The target is a cytochrome c domain-containing protein from Leptospiraceae, and the sequence used may be one domain of it. Proteins of this family typically hold heme through a CxxCH motif, seen here as C36 to H40.

Target sequence: MKYLLAMPFVLLLSCTSAQVKTKDDARAAEIWLAACSFCHGVDGKPPAEWADKGMRKFGTFGMKMGFFFGGDKMRAGIARTIAEGKGTEMRPFKGHLTDAEIAALVRHIESL

The binder is a 65-residue minibinder, and the first template is this design.

Starting binder sequence: SFEEILERLISMFEFFLPEEEKEEARKKIKKEAREYLKEKGGKVTSMELYHRVNPKINKEFGLKQ

The predicted pose of the binder on its target:
């Protein structure tokens, strides 16, 4: 009985901290499905017709090496592409996403 | 399926639109996409659909490229 009352207080603190971190990542997953996956694929593997026109496949060994060696430079480059768009197919997200949402999308791409 | 592709295309546009424009945009995207499907004899790829629909919706709803 005494130990049950103490556990709810500790769990609430832990859930609050974890919820803040997972909230941004959960939001990024929602944005990915809603706004990105039509072209990029749900898993970051674009349909063949998009890939044949040069759309990058995510989650490759080459991408992992890019993140490892490029670090924050690579993350900043991806964030800029999301904000400003690319070519005639990828619309800029600036003004539609916060900087935090864009950063979370970069983490989502890195995790693929 | 065409309907799954269409729903994802609509979701993408709705992401950029204010709430009050979403219903009208959904109707117009569906109309344009289904007319194009008929023109193409019942088969379109996601890229063909995007290239047909995107410029018309951008123009009508004032979306950036």
């Amino acid at each position: 009985m005494k130990y049950l009352l103490a556990m709810p207080f500790v769990l609430l603190l832990s859930c609050t901290s974890a919820q803040v971190k997972t909230k941004d990542d959960a939001r990024a997953a929602e944005i990915w499905l809603a706004a990105c996956s039509f072209c990029h694929g749900v898993d970051g593997k674009p349909p063949a017709e998009w890939a044949d026109k040069g759309m990058r496949k995510f989650g490759t060994f080459g991408m992992k090496m890019g993140f490892f060696f490029g670090g924050d430079k690579m993350r900043a480059g991806i964030a800029r592409t999301i904000a400003e768009g690319k070519g005639t197919e990828m619309r800029p997200f600036k003004g539609h996403l916060t900087d935090a949402e864009i950063a979370a999308l970069v983490r989502h791409i890195e995790s693929l | 399926s065409f309907e799954e592709i269409l729903e994802r295309l609509i979701s993408m546009f709705e992401f950029f639109l204010p709430e009050e424009e979403k219903e009208e945009a959904r109707k117009k995207i569906k109309k344009e996409a289904r007319e194009y499907l008929k023109e193409k004899g019942g088969k379109v790829t996601s890229m063909e659909l995007y290239h047909r629909v995107n410029p018309k919706i951008n123009k009508e709803f004032g979306l950036k490229q």

Throughout this document, statements about binding are inferences from computed structures, not laboratory observations.

The target site has three parts. One helical stretch offers I31, A34, A35 and F38, a mostly greasy surface. A second offers E49, W50 and K53, which mix charge with a large aromatic ring. Between and beside them, loops present T88, E89, R91, P92, F93, H96 and L97. In the starting model, the binder's helix 1 lays I5, L9, M12, F15 and F16 along the first helix and the F93 loop. Its helix 3 sets M47 by E49, W50 and K53, and sends Y50, H51, N54 and N58 toward E89 and R91. Each design below edits the template, meaning the best design so far.

Q: Does R8K/M12V reduce the binder's affinity for the target?

A: No, predicted affinity seems steady, and the template stays as it was. Both residues are on the binder's helix 1. R8 hydrogen-bonds to S37 and to the backbone of L33 while packing on the target's F38; K8 keeps only the packing. M12 touches A35 and F38 and shares a backbone hydrogen bond with A34; V12 keeps the two side-chain contacts but not that bond. Perhaps it matters that position 8 stays positive and position 12 stays hydrophobic.

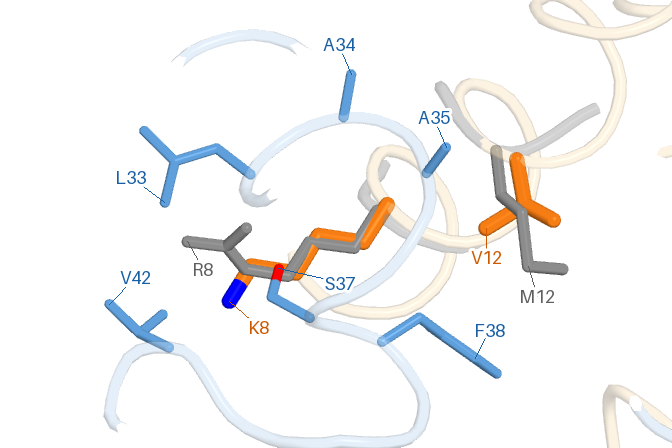
Close-up of R8K and M12V, with the old side chains in gray, the new ones in orange and target residues including L33, A34, A35, S37 and F38 in blue. These views use one predicted model apiece and draw its polar contacts as dashes; the text goes by what most predictions agree on, which may be fewer bonds.

Q: Could F16Y/M47L give the binder a tighter hold on the target?

A: No, the predicted hold stays similar, so neither edit is carried forward. F16, on helix 1, packs on R91, F93 and H96 of the target. Y16 does the same and adds a hydrogen bond to the backbone of P92. M47, at the start of helix 3, lies against E49, W50 and K53, and L47 covers the same three. Both edits keep the character of the side chain, aromatic at 16 and hydrophobic at 47, which plausibly explains the small effect.

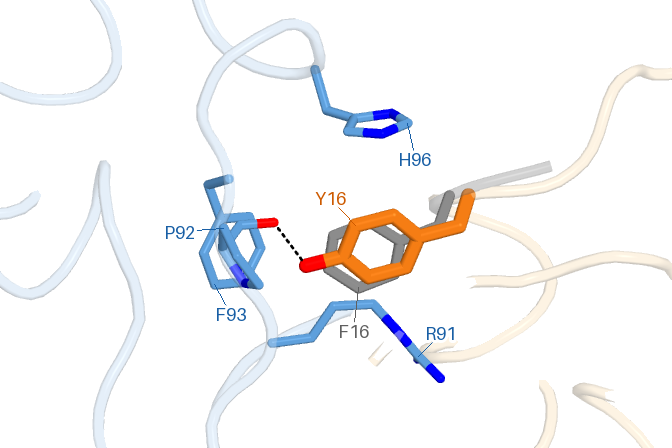
Close-up of F16Y, with the target's R91, P92, F93 and H96.

Q: Is L9V/M47A likely to make the binder stickier toward the target?

A: No, it is likely far less sticky, and the template stands. On helix 1, V9 still packs on F38 as L9 does. On helix 3, A47 keeps E49 and W50 but no longer reaches K53. Elsewhere, M12 loses A35, S46 loses its backbone hydrogen bond to E49, and Y50 loses its bond to the backbone of E89. Both edits shorten a hydrophobic side chain, so lost greasy surface is a likely cause, though the two can't be separated.

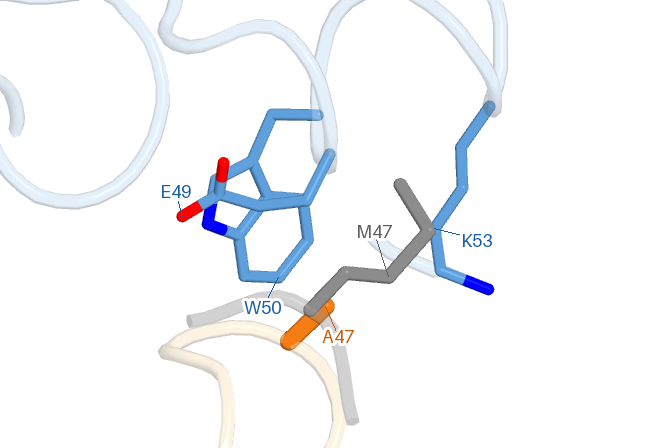
Close-up of M47A, with the target's E49, W50 and K53.

Q: Explain how F15G/F16Y/Y50I changes binding to the target.

A: It erodes predicted binding badly, and the template is kept. In the template, F15 packs on I31, A35, F93 and L97, F16 on R91, F93 and H96, and Y50 on F38 and W50 with a hydrogen bond to the backbone of E89. The edited binder is not placed with confidence, so its new contacts can't be read. Glycine has no side chain to replace the ring of F15, which may contribute, but the three edits came together.

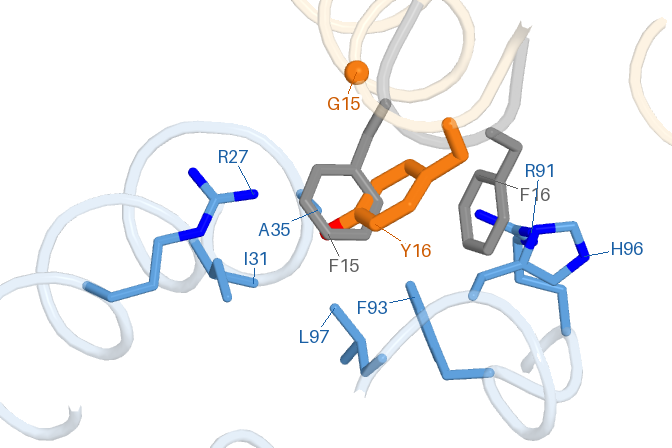
Close-up of F16Y and F15G, with target residues including I31, A35, R91, F93, H96 and L97.

Q: Does F15H/Q65W reduce the binder's affinity for the target?

A: Yes, predicted affinity seems to decrease, and the template is unchanged. On helix 1, F15 gives up its four contacts (I31, A35, F93, L97), and H15 touches only A34. At the end of the chain, Q65 grazes T88, R91 and P92, whereas W65 packs on R91 and H96 and hydrogen-bonds to H96. That gain does not rescue the design, which also loses the bonds from N58 and the backbone of K64 to R91. Histidine is more polar than phenylalanine, a likely poor match for this greasy patch.

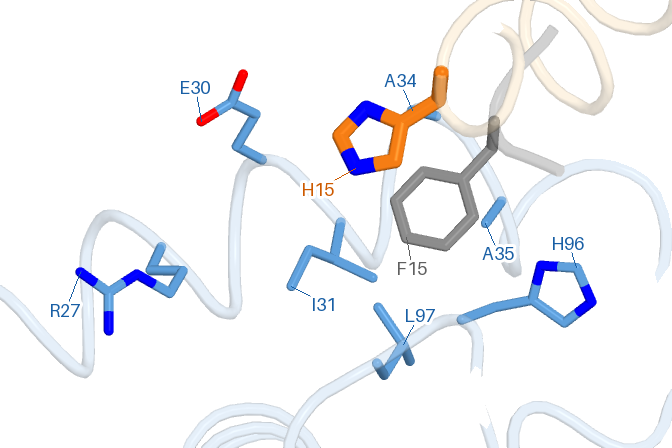
Close-up of F15H, with target residues including I31, A34, A35, H96 and L97.

Q: Could L9E/F13L give the binder a tighter hold on the target?

A: No, a looser hold is predicted, so the template remains. Both sites are on helix 1. L9 packs on the target's F38, and E9 still does, but now with a charged side chain against an aromatic ring, a plausible source of the loss. F13 makes only slight contact with R91, and L13 is no different. N54, on helix 3, also loses its hydrogen bond to R91. The pairing leaves each edit's share unknown.

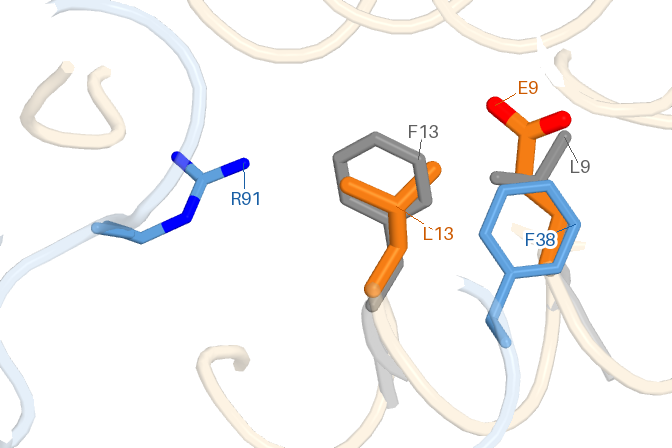
Close-up of L9E and F13L, with the target's F38 and R91.

Q: Is M47E/N54W likely to make the binder stickier toward the target?

A: No, it is likely less sticky, and the template holds. On helix 3, E47 touches the same E49, W50 and K53 as M47, but it brings a negative charge next to the target's E49. N54 hydrogen-bonds to R91, while W54 packs on it instead. The bonds to R91 from N58 and from the backbone of K64 disappear, as does M12's backbone bond with A34. Swapping a greasy residue for a charged one at 47 may hurt, and the thinner bonding around R91 may too.

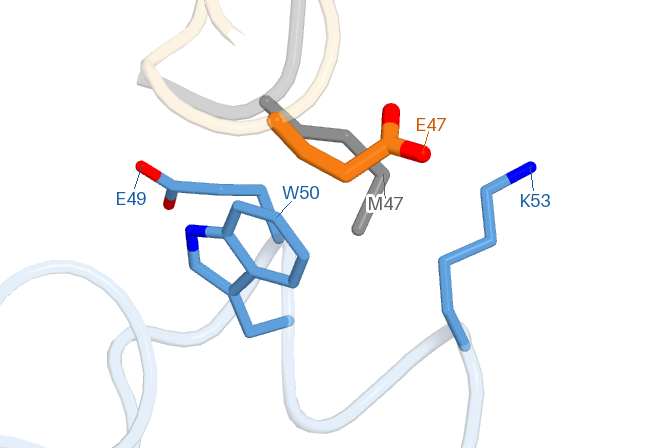
Close-up of M47E, with the target's E49, W50 and K53.

Q: Explain how Y50R/N54T/K64Q changes binding to the target.

A: It erodes predicted binding, and none of the three edits is kept. On helix 3, R50 retains Y50's packing on F38 and W50 and its bond to the backbone of E89, and adds a salt bridge with E89. T54, however, has no lasting contact where N54 bonds to R91, and N58 loses its bond to R91 as well. In the last loop, Q64 keeps the backbone bond K64 makes to R91. The new salt bridge apparently does not make up for what is lost.

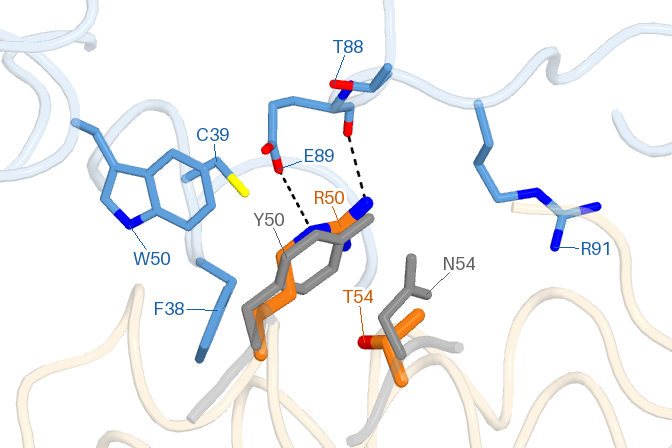
Close-up of Y50R and N54T, with target residues including F38, W50, E89 and R91.

Q: Does F15L/F16H reduce the binder's affinity for the target?

A: Yes, predicted affinity seems to fall sharply, and the template stays. On helix 1, L15 keeps F93 and L97 but loses F15's contacts with I31 and A35. H16 holds on to R91, F93 and H96 and adds a bond to the backbone of P92. M12 and F13 both gain packing on R91, while the backbone of K64 loses its bond there. Leucine lacks the aromatic ring of phenylalanine, which probably leaves the patch around 15 less well filled, though H16 may share the blame.

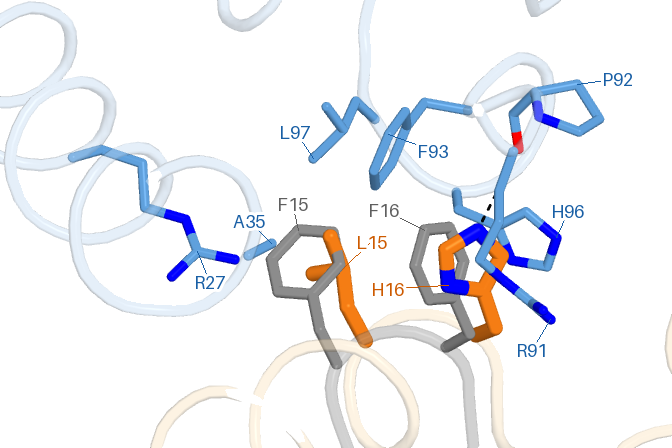
Close-up of F15L and F16H, with target residues including A35, R91, P92, F93, H96 and L97.

Q: Could S11I/M12L give the binder a tighter hold on the target?

A: Yes, a tighter hold is predicted, and both edits enter the template. On helix 1, S11 only brushes A34, whereas I11 packs on it. L12 keeps M12's packing on A35 and F38 but not its backbone bond with A34. The likely gain is a hydrophobic side chain at 11 set against the target's own nonpolar alanine, though the edits were not tested apart.

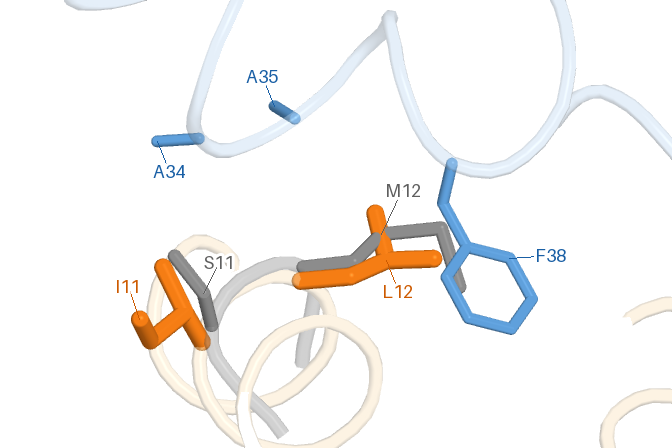
Close-up of M12L and S11I, with the target's A34, A35 and F38.

Q: Is F15Y/E48D likely to make the binder stickier toward the target?

A: No, it is likely less sticky, so the template keeps F15 and E48. Y15 touches the same four residues as F15: I31, A35, F93 and L97. E48, on helix 3, has a faint contact with E49 that D48 lacks. The contacts barely account for the drop. One possible reason is that tyrosine's hydroxyl adds a polar group among mostly nonpolar neighbors.

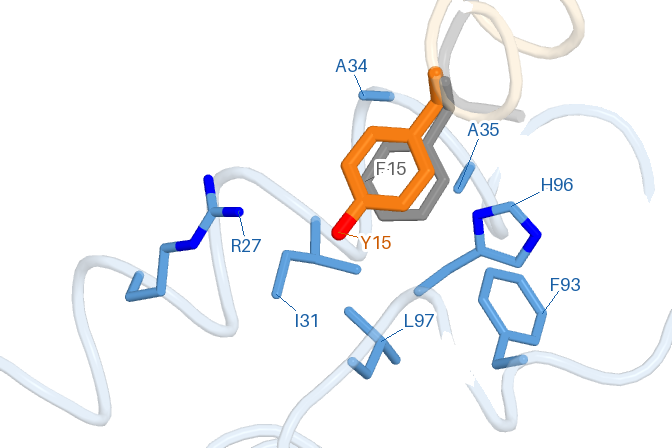
Close-up of F15Y, with target residues including I31, A34, A35, F93, H96 and L97.

Q: Explain how I5M/M47P changes binding to the target.

A: It boosts predicted binding, and the template now carries M5 and P47. On helix 1, M5 packs on F38 just as I5 does. On helix 3, P47 meets the same E49, W50 and K53 as M47. Changes appear elsewhere: Y50 bonds to R91 instead of the backbone of E89, Q65 gains a bond to R91, and L63 loses its packing there. These trades do not clearly explain the improvement, and neither edit can be credited alone.

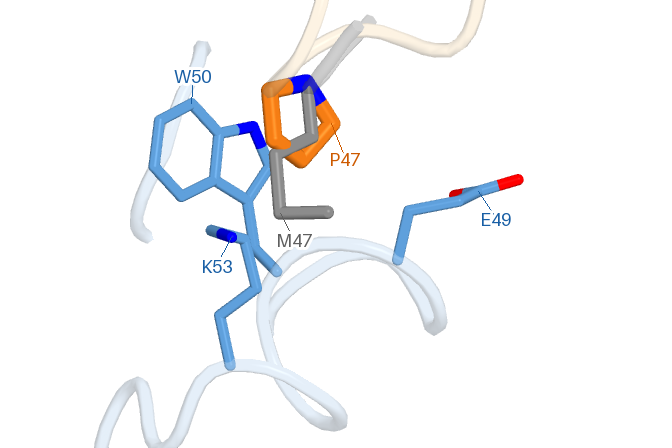
Close-up of M47P, with the target's E49, W50 and K53.

Q: Does L12I/F16Y reduce the binder's affinity for the target?

A: Yes, predicted affinity seems to decrease, and the template keeps L12 and F16. On helix 1, I12 packs on A35 and F38 as L12 does, and Y16 keeps R91, F93 and H96 while adding a bond to the backbone of P92. F15 loses its contact with A35. Y50 returns from R91 to the backbone of E89, and H51 now packs on E89. With gains and losses so mixed, the contacts do not settle the cause.

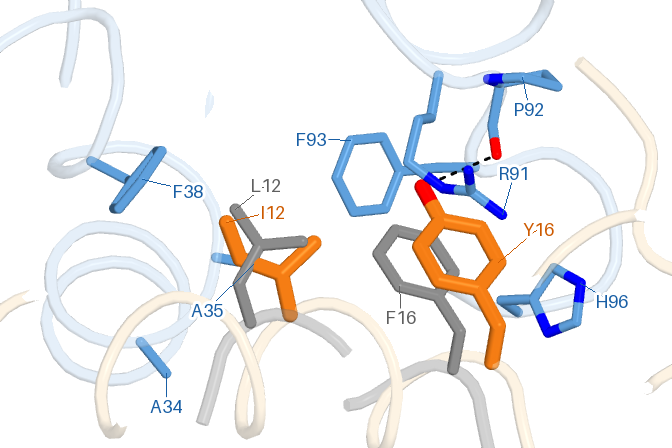
Close-up of F16Y and L12I, with target residues including A35, F38, R91, P92, F93 and H96.

Q: Could L12T/H51N give the binder a tighter hold on the target?

A: No, a much looser hold is predicted, and the template is unaltered. On helix 1, L12 packs on A35 and F38; T12 loses F38 and instead bonds to the backbone of A34. On helix 3, H51 hydrogen-bonds to E89, while N51 only skims K53 and E89. Q65 also loses its bonds to R91 and the backbone of T88. Threonine is smaller and more polar than leucine, so weaker greasy contact at 12 is a reasonable suspect.

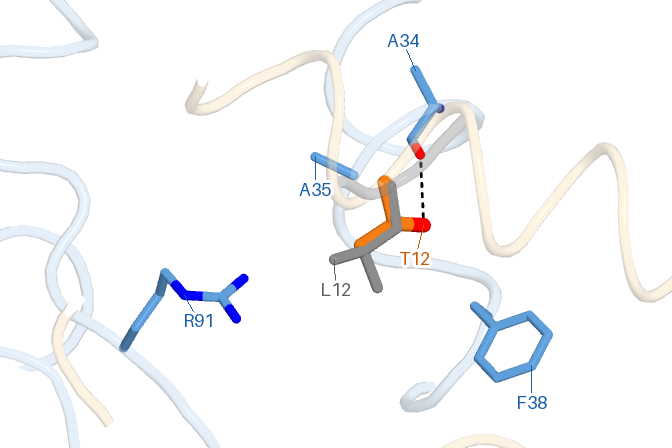
Close-up of L12T, with the target's A34, A35, F38 and R91.

Q: Is M5F/L12V/F16A likely to make the binder stickier toward the target?

A: No, it is likely far less sticky, and the template is retained. All three sites are on helix 1. In the template, M5 packs on F38, L12 on A35 and F38, and F16 on R91, F93 and H96. The edited complex has no trustworthy placement, so the replacements' contacts are unknown. F16A removes a whole aromatic ring, which may be costly, but the model cannot divide the effect among the three.

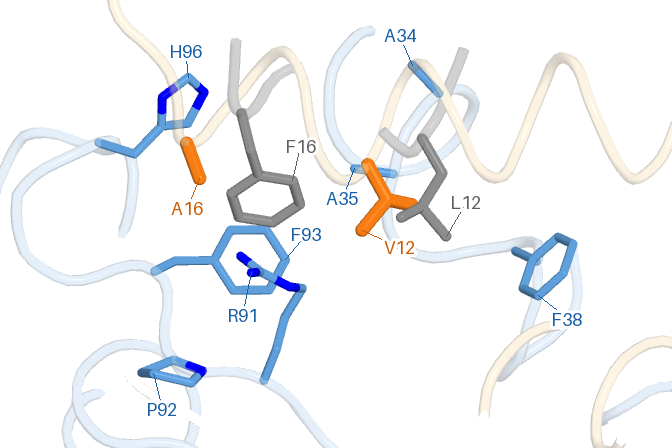
Close-up of L12V and F16A, with target residues including A35, F38, R91, F93 and H96.

Q: Explain how F13Q/F16L/P47S changes binding to the target.

A: It erodes predicted binding, and the template stays put. On helix 1, Q13 loses F13's light touch on R91, and L16 still packs on R91, F93 and H96, but without a ring. On helix 3, S47 meets the same E49, W50 and K53 as P47. S46 gains hydrogen bonds to E49, yet F15 loses F93 and Y50 loses R91. All three edits give up hydrophobic or aromatic character, which may matter more than the added bonds.

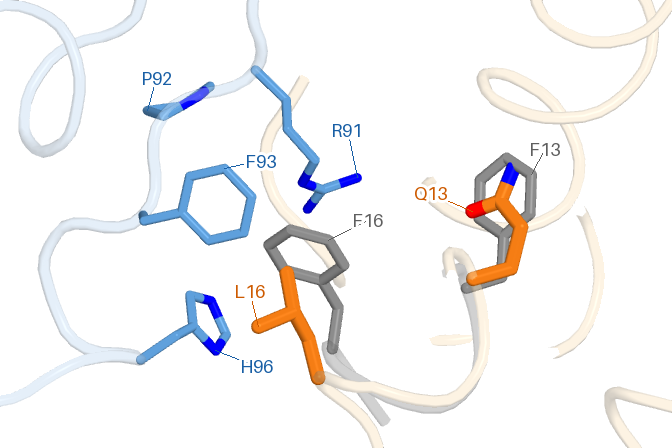
Close-up of F16L and F13Q, with the target's R91, P92, F93 and H96.

Q: Does H51N/K56L/Q65N reduce the binder's affinity for the target?

A: No, predicted affinity seems to increase, and all three edits join the template. On helix 3, N51 keeps H51's hydrogen bond to E89 and also packs on it. K56 has no lasting contact with the target, and neither does L56. At the chain's end, Q65 bonds to R91 and the backbone of T88; N65 keeps the T88 bond, packs on T88 and lets go of R91. F13 gains packing on R91, and Y50 bonds to the backbone of E89 again. Closer contact with E89 may help, but no single edit is isolated.

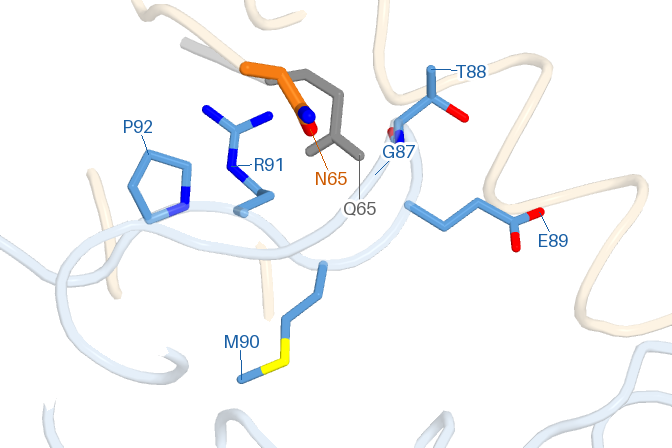
Close-up of Q65N, with target residues including G87, T88, E89, R91 and P92.

Q: Could F13I/Y50F give the binder a tighter hold on the target?

A: No, a looser hold is predicted, and the template is unchanged. On helix 1, I13 loses F13's packing on R91. On helix 3, F50 still packs on F38, W50 and E89, but without the hydroxyl it cannot make Y50's bond to the backbone of E89. N51 stops packing on E89, and N65 drops its bond to the backbone of T88. The missing hydroxyl is a likely contributor, alongside the change at 13.

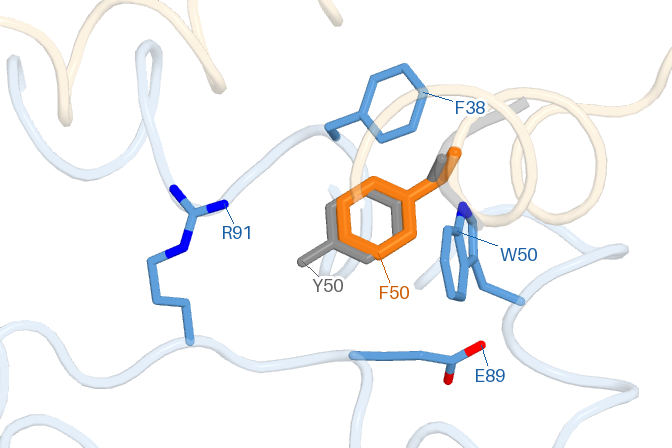
Close-up of Y50F, with the target's F38, W50, E89 and R91.

The overall best is therefore the design with H51N/K56L/Q65N added to S11I/M12L and I5M/M47P. It is predicted to bind far better than the starting binder.

Best binder sequence: SFEEMLERLIILFEFFLPEEEKEEARKKIKKEAREYLKEKGGKVTSPELYNRVNPLINKEFGLKN

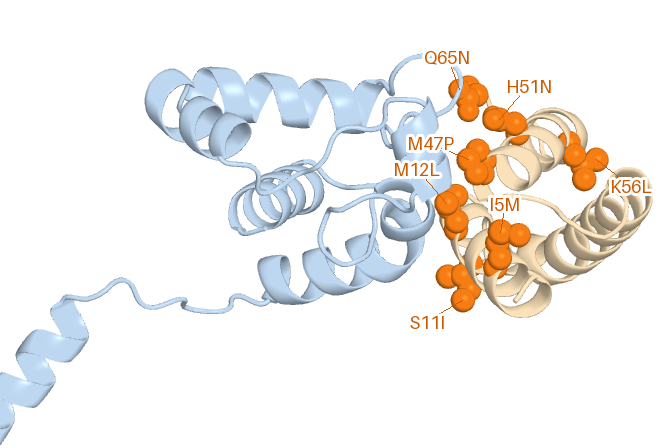
The whole final complex, with the target in pale blue, the binder in pale orange and the side chains that differ from the start as orange spheres.

Q: What does this target want from a binder?

A: The predictions favor a greasy, aromatic helix 1 and a more polar helix 3. Most edits came in groups, so these lessons describe what fared well, not proven causes.

Position 15 is the clearest. Phenylalanine fills the patch formed by I31, A35, F93 and L97, and every design replacing it, with glycine, histidine, leucine or tyrosine, is predicted to be worse. Position 16 favors an aromatic ring against R91, F93 and H96. Tyrosine is tolerated in one design but not in others, and designs with leucine, alanine or histidine there do worse.

Facing A34, A35 and F38, leucine suits positions 9 and 12, and isoleucine appears in the improved design at 11. Avoid glutamate at 9 and threonine at 12. Valine at 12 passes once, in place of methionine, but not later in place of leucine.

Beside E49, W50 and K53, position 47 accepts methionine, leucine or proline, with proline in the best design. Alanine, glutamate and serine all appear in weaker ones, even where contacts persist.

Around E89 and R91, tyrosine at 50 offers both a ring and a hydrogen bond, and its replacements all fare worse. Asparagine at 54 is worth keeping for its bond to R91. Asparagine at 51 is less certain, since it appears in both a much weaker design and the best one.

Finally, an added polar contact is no guarantee. Several designs gain a hydrogen bond or salt bridge and are still predicted to bind less well, so new polar contacts should not come at the expense of the greasy core.